The target is the cobalamin binding intrinsic factor-like protein of Pseudoliparis swirei.

Target sequence: MATLLPAALLLLLLPGSPAQDPKQTPFSIMVSNSVKHTASRTFKASVSPGGILLGGMRRLQDSDDGFRFKYTEDVNYGPFLESVNGLAGCHDHRTYWELLVQKPNSHAIPLNVGIGCYIPSAGDVIILNFTKY

Starting antibody Fv, numbered sequentially along each chain: VH: EVQLVESGGGLVQPGGSLRLSCAASGFTISSYWMHWVRQAPGKGLEWVASINPGSGSTYYADSVKGRFTISADTSKNTAYLQMNSLRAEDTAVYYCARGQPVGSQSRSQYFDYWGQGTLVTVSS VL: DIQMTQSPSSLSASVGDRVTITCRASQSINYFLAWYQQKPGKAPKLLIYSAVRLQSGVPSRFSGSRSGTDFTLTISSLQPEDFATYYCQQGFFFDPILTFGQGTKVEIK

Every structure and outcome here is a computed prediction, and nothing has been measured.

## Design 1: VL S28A

VL S28, in CDR-L1, hydrogen-bonds through its backbone to target R94. With alanine, predicted binding is weaker. The variant cannot be placed reliably on the target, and since alanine could make the same backbone bond, the contacts do not explain the loss.

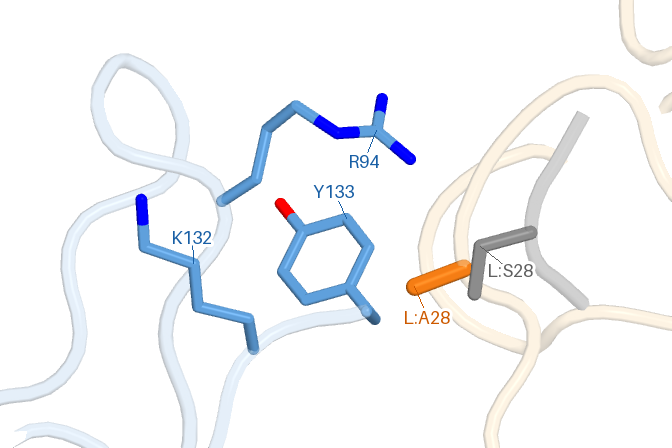
VL S28A beside target R94, K132 and Y133, with the old side chain gray, the new one orange and target residues blue. The close-ups each come from a single predicted structure, whose polar contacts are dashed; the text goes by what most predictions agree on, which may be fewer bonds.

## Design 2: VH G103L + VL F92Y + VL F94Y

VH G103, in CDR-H3, pairs backbone to backbone with target N76. In CDR-L3, VL F92 rests against target Y133, and VL F94 against target F80 and Y133. The combination is predicted to be deleterious. Its pose is uncertain; leucine may crowd the loop, or the new hydroxyls may be costly to bury.

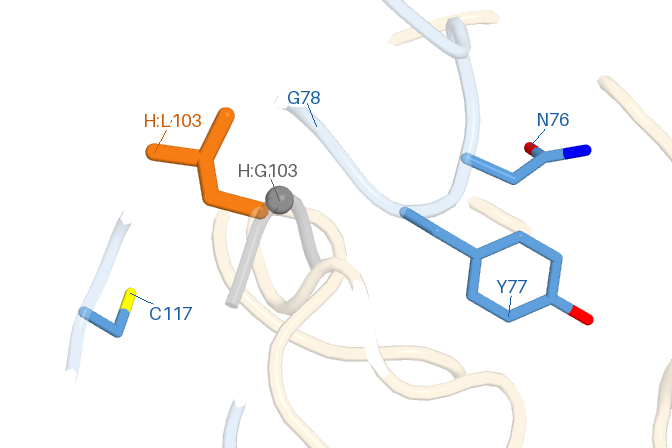
VH G103L laid onto the parent's pose, near target N76, Y77, G78 and C117.

## Design 3: VH S55G

In CDR-H2, VH S55 touches target V75 and hydrogen-bonds to target N76. Glycine leaves predicted binding essentially unchanged and is not kept. No dependable pose emerges, but the serine side chain seems to contribute little.

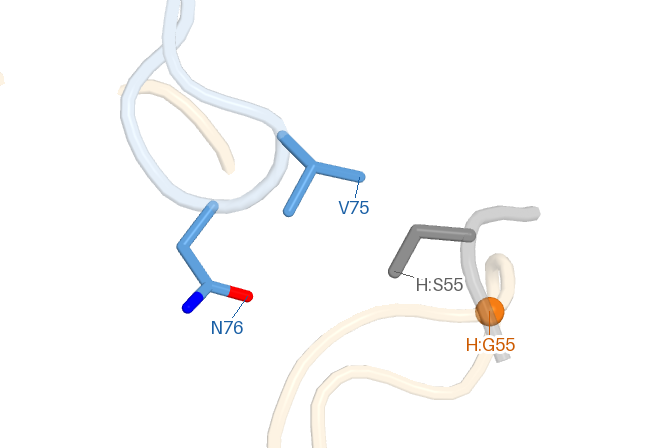
VH S55G beside target V75 and N76.

## Design 4: VH Q105S

VH Q105, in CDR-H3, lies against target F80. Serine is predicted to be neutral, so the parent sequence stands. The new contacts are uncertain, though the result suggests that glutamine's reach brings little net benefit.

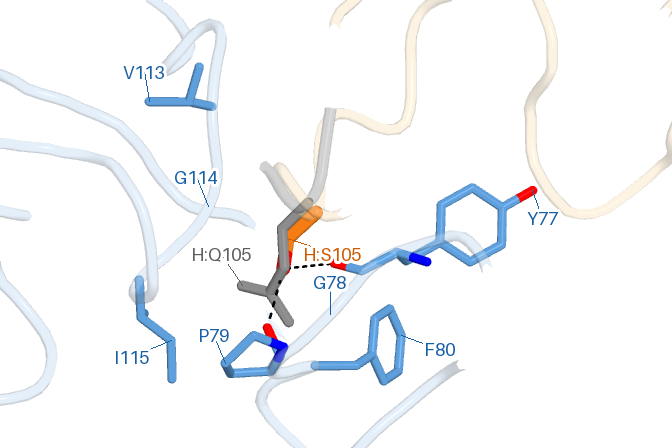
VH Q105S with target Y77 to F80 and V113 to I115.

## Design 5: VL Y31E

The ring of VL Y31, in CDR-L1, sits on target P110. Predicted binding is reduced with glutamate. There is no reliable pose to inspect, but aromatic rings pack well against proline, and a carboxylate is probably a poor replacement.

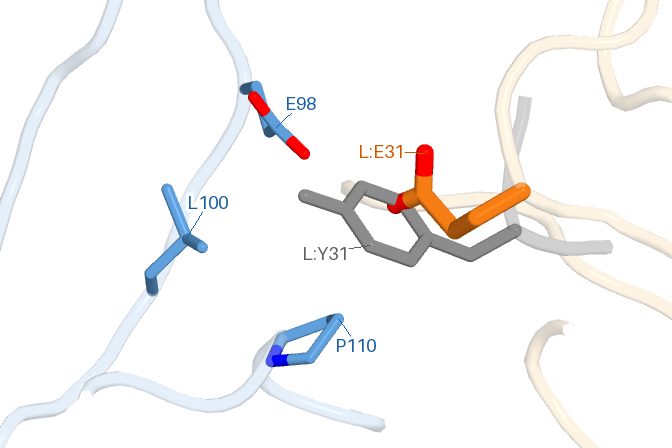
VL Y31E near target E98, L100 and P110.

## Design 6: VH Q105G

This substitution removes the VH Q105 side chain that touches target F80. Predicted binding is stronger, and the design becomes the parent sequence. VH G105 pairs its backbone with that of target Y77, while VH R107 gains contact with target Y96. Since serine brings no gain, the loop may need glycine's conformational freedom, or the complete absence of a side chain, to settle here.

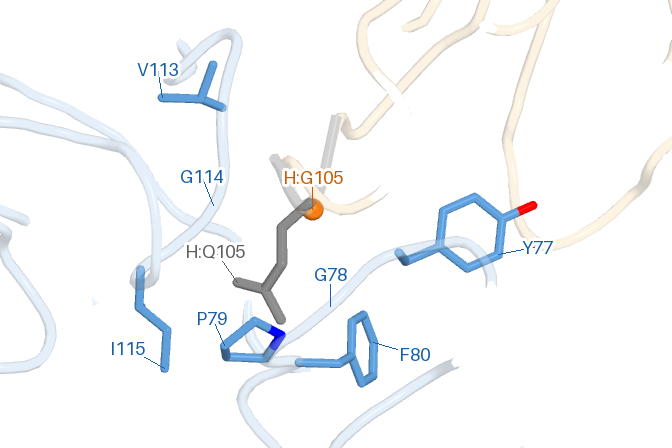
VH Q105G with target Y77 to F80 and V113 to I115.

## Design 7: VH S106N + VL R53S + VL F93I

VH S106 grazes target Y77, N112 and G114. VL R53, in CDR-L2, touches target I109 and bonds to the target P110 backbone, while VL F93 meets target Y77 and F80. Predicted binding is about the same, and the parent sequence stays.

VH N106 lies against target N112 and bonds to its backbone, VL S53 has no lasting contact, and VL I93 retains only target Y77. A gain in VH may offset losses in VL.

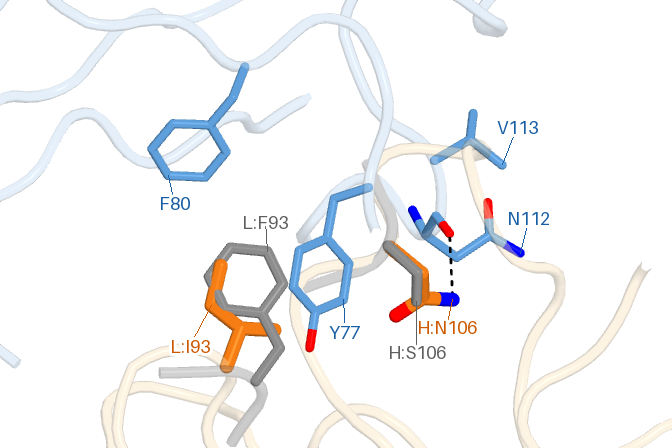
VH S106N and VL F93I with target Y77, F80, N112 and V113.

## Design 8: VH Y59F + VL S28R + VL Y31D

VH Y59 only brushes target N76, as VL S28 now does target R94 and Y133; VL Y31 covers target P110. Together the substitutions make predicted binding much weaker. No pose is trustworthy. Another acid replacing VL Y31 is a plausible cause, given design 5, but the other changes may contribute.

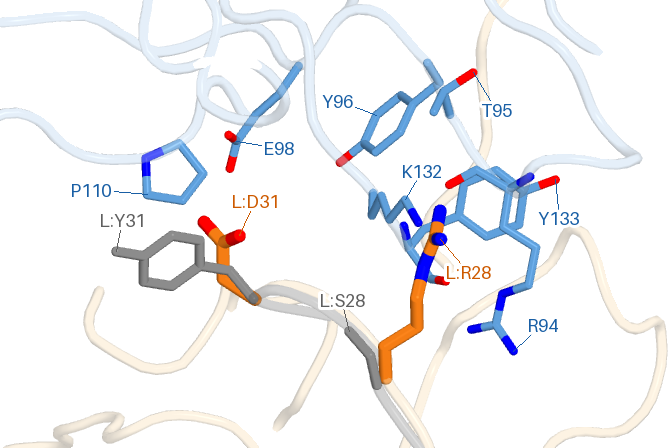
VL S28R and VL Y31D laid onto the parent's pose, near target R94, Y96, E98, P110 and Y133.

## Design 9: VH R107P

VH R107, in CDR-H3, leans on target Y96 and hydrogen-bonds to the target W97 backbone. Predicted binding is greatly improved, and proline joins VH G105 in the parent sequence.

Proline itself only skims target Y77 and L111, and VL F93 loses target F80. However, VH G105 adds hydrogen bonding to target Y77 and the G114 backbone, and VH S106 bonds to the target N112 backbone. Proline restricts backbone rotation, so it probably holds the loop in a shape that lets its neighbours engage.

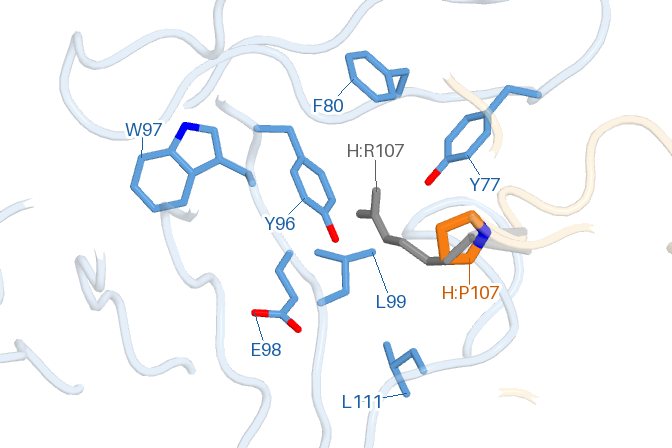
VH R107P among target Y77, F80, Y96, W97 and L111.

## Design 10: VH S104T

VH S104 shares a backbone hydrogen bond with target G114. Threonine is predicted to be neutral and is not adopted. It keeps that bond, bonds to the target Y77 backbone and touches target C117, yet the added contacts yield no clear advantage.

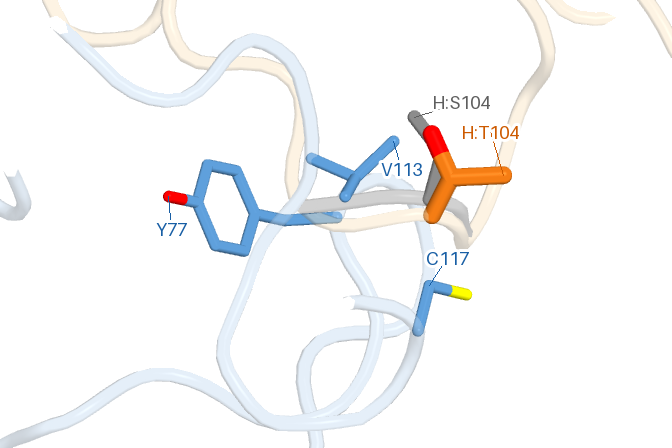
VH S104T beside target Y77, V113 and C117.

## Design 11: VH G105Q

Here glutamine returns in place of VH G105, whose backbone bonds to target Y77 and G114. Predicted binding is sharply reduced. The complex has no reliable pose; most likely a loop seated this closely leaves no room for a long side chain.

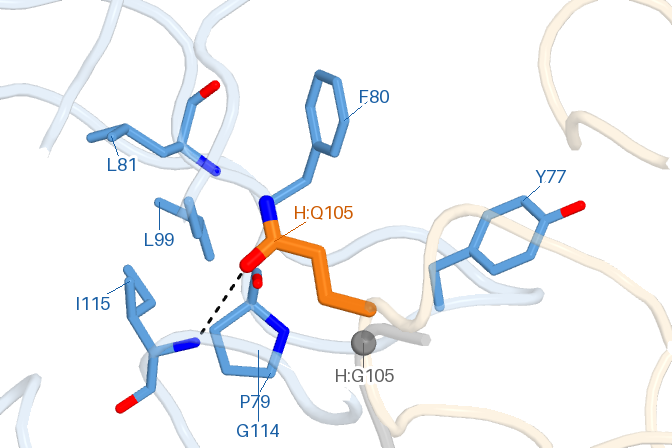
VH G105Q among target Y77, P79, F80, G114 and I115.

## Design 12: VH S106N + VH S108N + VH Y110R

Within CDR-H3, VH S106 bonds to the target N112 backbone, VH S108 makes no persistent contact, and VH Y110 lightly touches target N112. This set is predicted to be strongly deleterious.

VH N106 engages target N112 as in design 7, and VL R53 gains contact there too. Neither VH N108 nor VH R110 holds the target, and VH G105 loses its bond to target G114. The changes at VH 108 and 110 may distort the loop, though neither is tested alone.

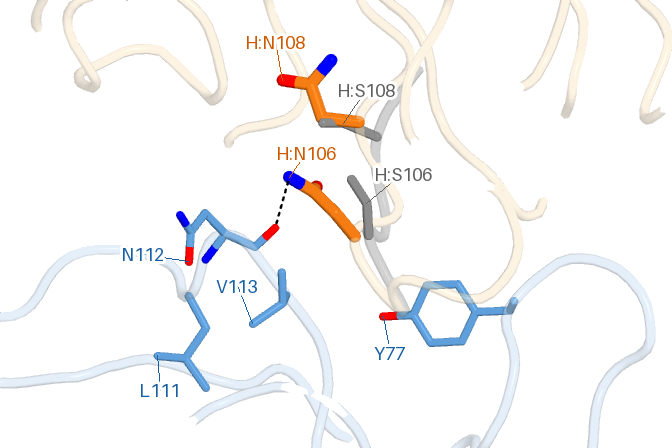
VH S106N and VH S108N with target Y77, L111, N112 and V113.

## Design 13: VH Q100T + VH S104T + VH S106N

VH Q100 has no stable target contact, while VH S104 and VH S106 bond to the backbones of target G114 and N112, respectively. Predicted binding is improved, and all three substitutions enter the parent sequence.

Those bonds persist, with added packing of VH T104 against target C117 and VH N106 against target N112. VH T100 stays unengaged. VL S28 regains its bond to target R94 and VL F93 reaches target D74, while VL R53 leaves target I109. Slightly larger polar side chains may fill the site better, but no single substitution can take the credit.

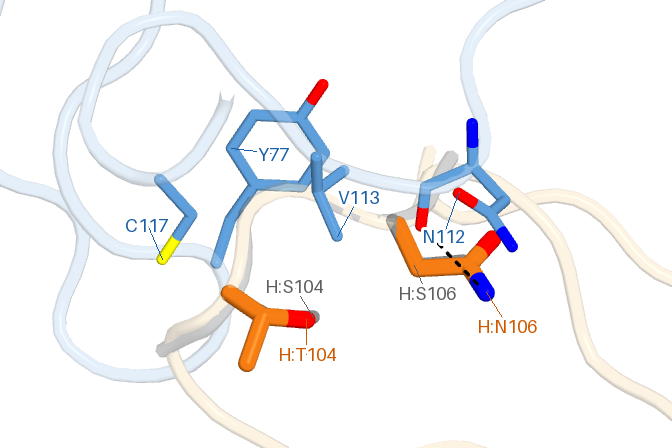
VH S104T and VH S106N with target Y77, N112, V113 and C117.

## Design 14: VL F93L

VL F93 now spans target D74 and Y77. Leucine gives weaker predicted binding. It touches only target Y77, and neighbouring VL F94 loses target Y96. The ring may help seat CDR-L3 in this parent, although isoleucine is tolerated within design 7's combination.

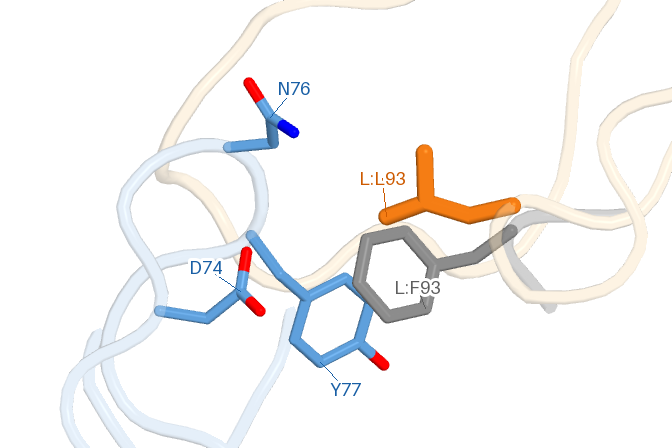
VL F93L beside target D74, N76 and Y77.

## Design 15: VH G103F

VH G103 still pairs with the target N76 backbone. Phenylalanine is predicted to be deleterious. It keeps the bond and adds contact with target V75 and N76, but VL F93 loses target D74 and VL F94 loses target Y96. Bulk here may shift CDR-L3 against the target, which would also fit the leucine in design 2.

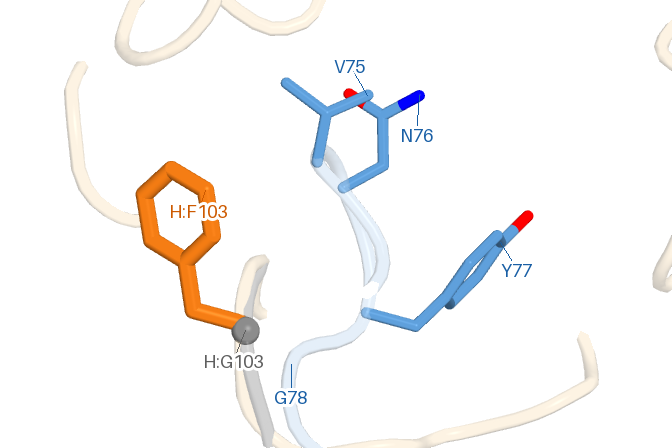
VH G103F beside target V75 to G78.

## Design 16: VL N30R

VL N30, in CDR-L1, hydrogen-bonds to target Y96 and E98. With arginine, predicted binding is effectively unchanged, and the parent sequence is retained.

VL R30 forms a salt bridge with target E98 and lies along target Y96, T131 and Y133. VL Y31 and VL R53 gain contacts, but VL S28 loses its bond to target R94. Lost hydrogen bonds and the cost of desolvating arginine may cancel the gains.

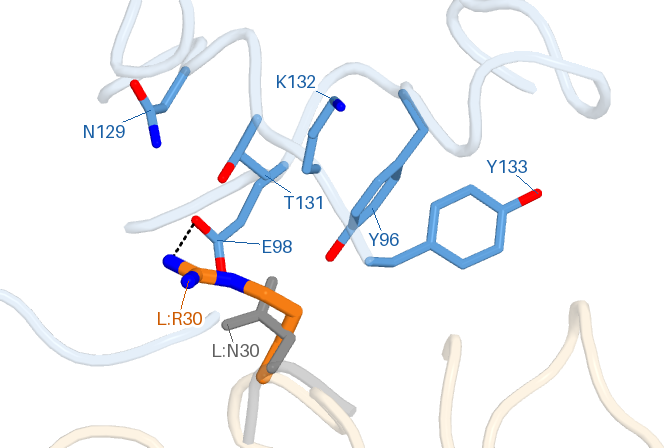
VL N30R with target Y96, E98, T131 and Y133.

## What the predictions favor

The best is design 13, carrying VH Q100T + VH S104T + VH Q105G + VH S106N + VH R107P. Its interface is confidently modelled, and its predicted binding is much stronger than the starting antibody's.

Final sequence: VH: EVQLVESGGGLVQPGGSLRLSCAASGFTISSYWMHWVRQAPGKGLEWVASINPGSGSTYYADSVKGRFTISADTSKNTAYLQMNSLRAEDTAVYYCARGTPVGTGNPSQYFDYWGQGTLVTVSS VL: DIQMTQSPSSLSASVGDRVTITCRASQSINYFLAWYQQKPGKAPKLLIYSAVRLQSGVPSRFSGSRSGTDFTLTISSLQPEDFATYYCQQGFFFDPILTFGQGTKVEIK

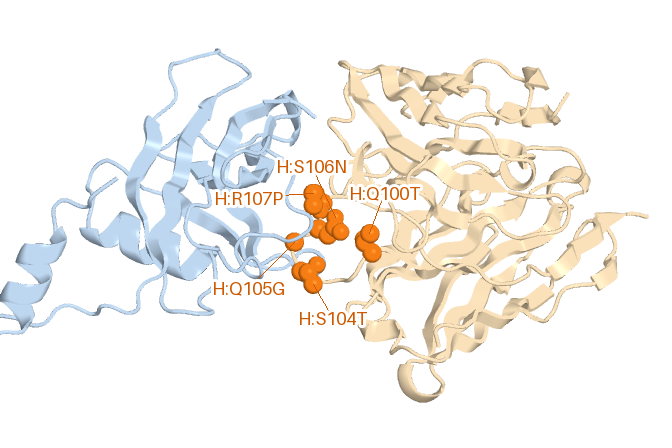
The final complex, with the target pale blue, the binder pale orange and side chains that differ from the start as orange spheres.

Above all, the predictions favor a CDR-H3 shaped to hydrogen-bond with the target backbone at N76, Y77, N112 and G114. Glycine at VH 105 and proline at VH 107 have the clearest support. Threonines at VH 100 and 104 with asparagine at VH 106 help as a set.

Around this loop, VH W33 and the small polar VH N52, S55 and S57 meet target N76, though VH S55 appears dispensable. The light chain supplies aromatic rings: VL Y31 for target P110, VL F32 for target Y96, and VL F92 to F94 for target Y77, F80, Y96 and Y133.

The predictions argue against bulk at VH 103 or 105, acids at VL 31, alanine at VL 28 and leucine at VL 93, and suggest caution at VH 108 and 110. Extra contacts alone do not ensure stronger predicted binding; how the loop's backbone fits appears to matter more.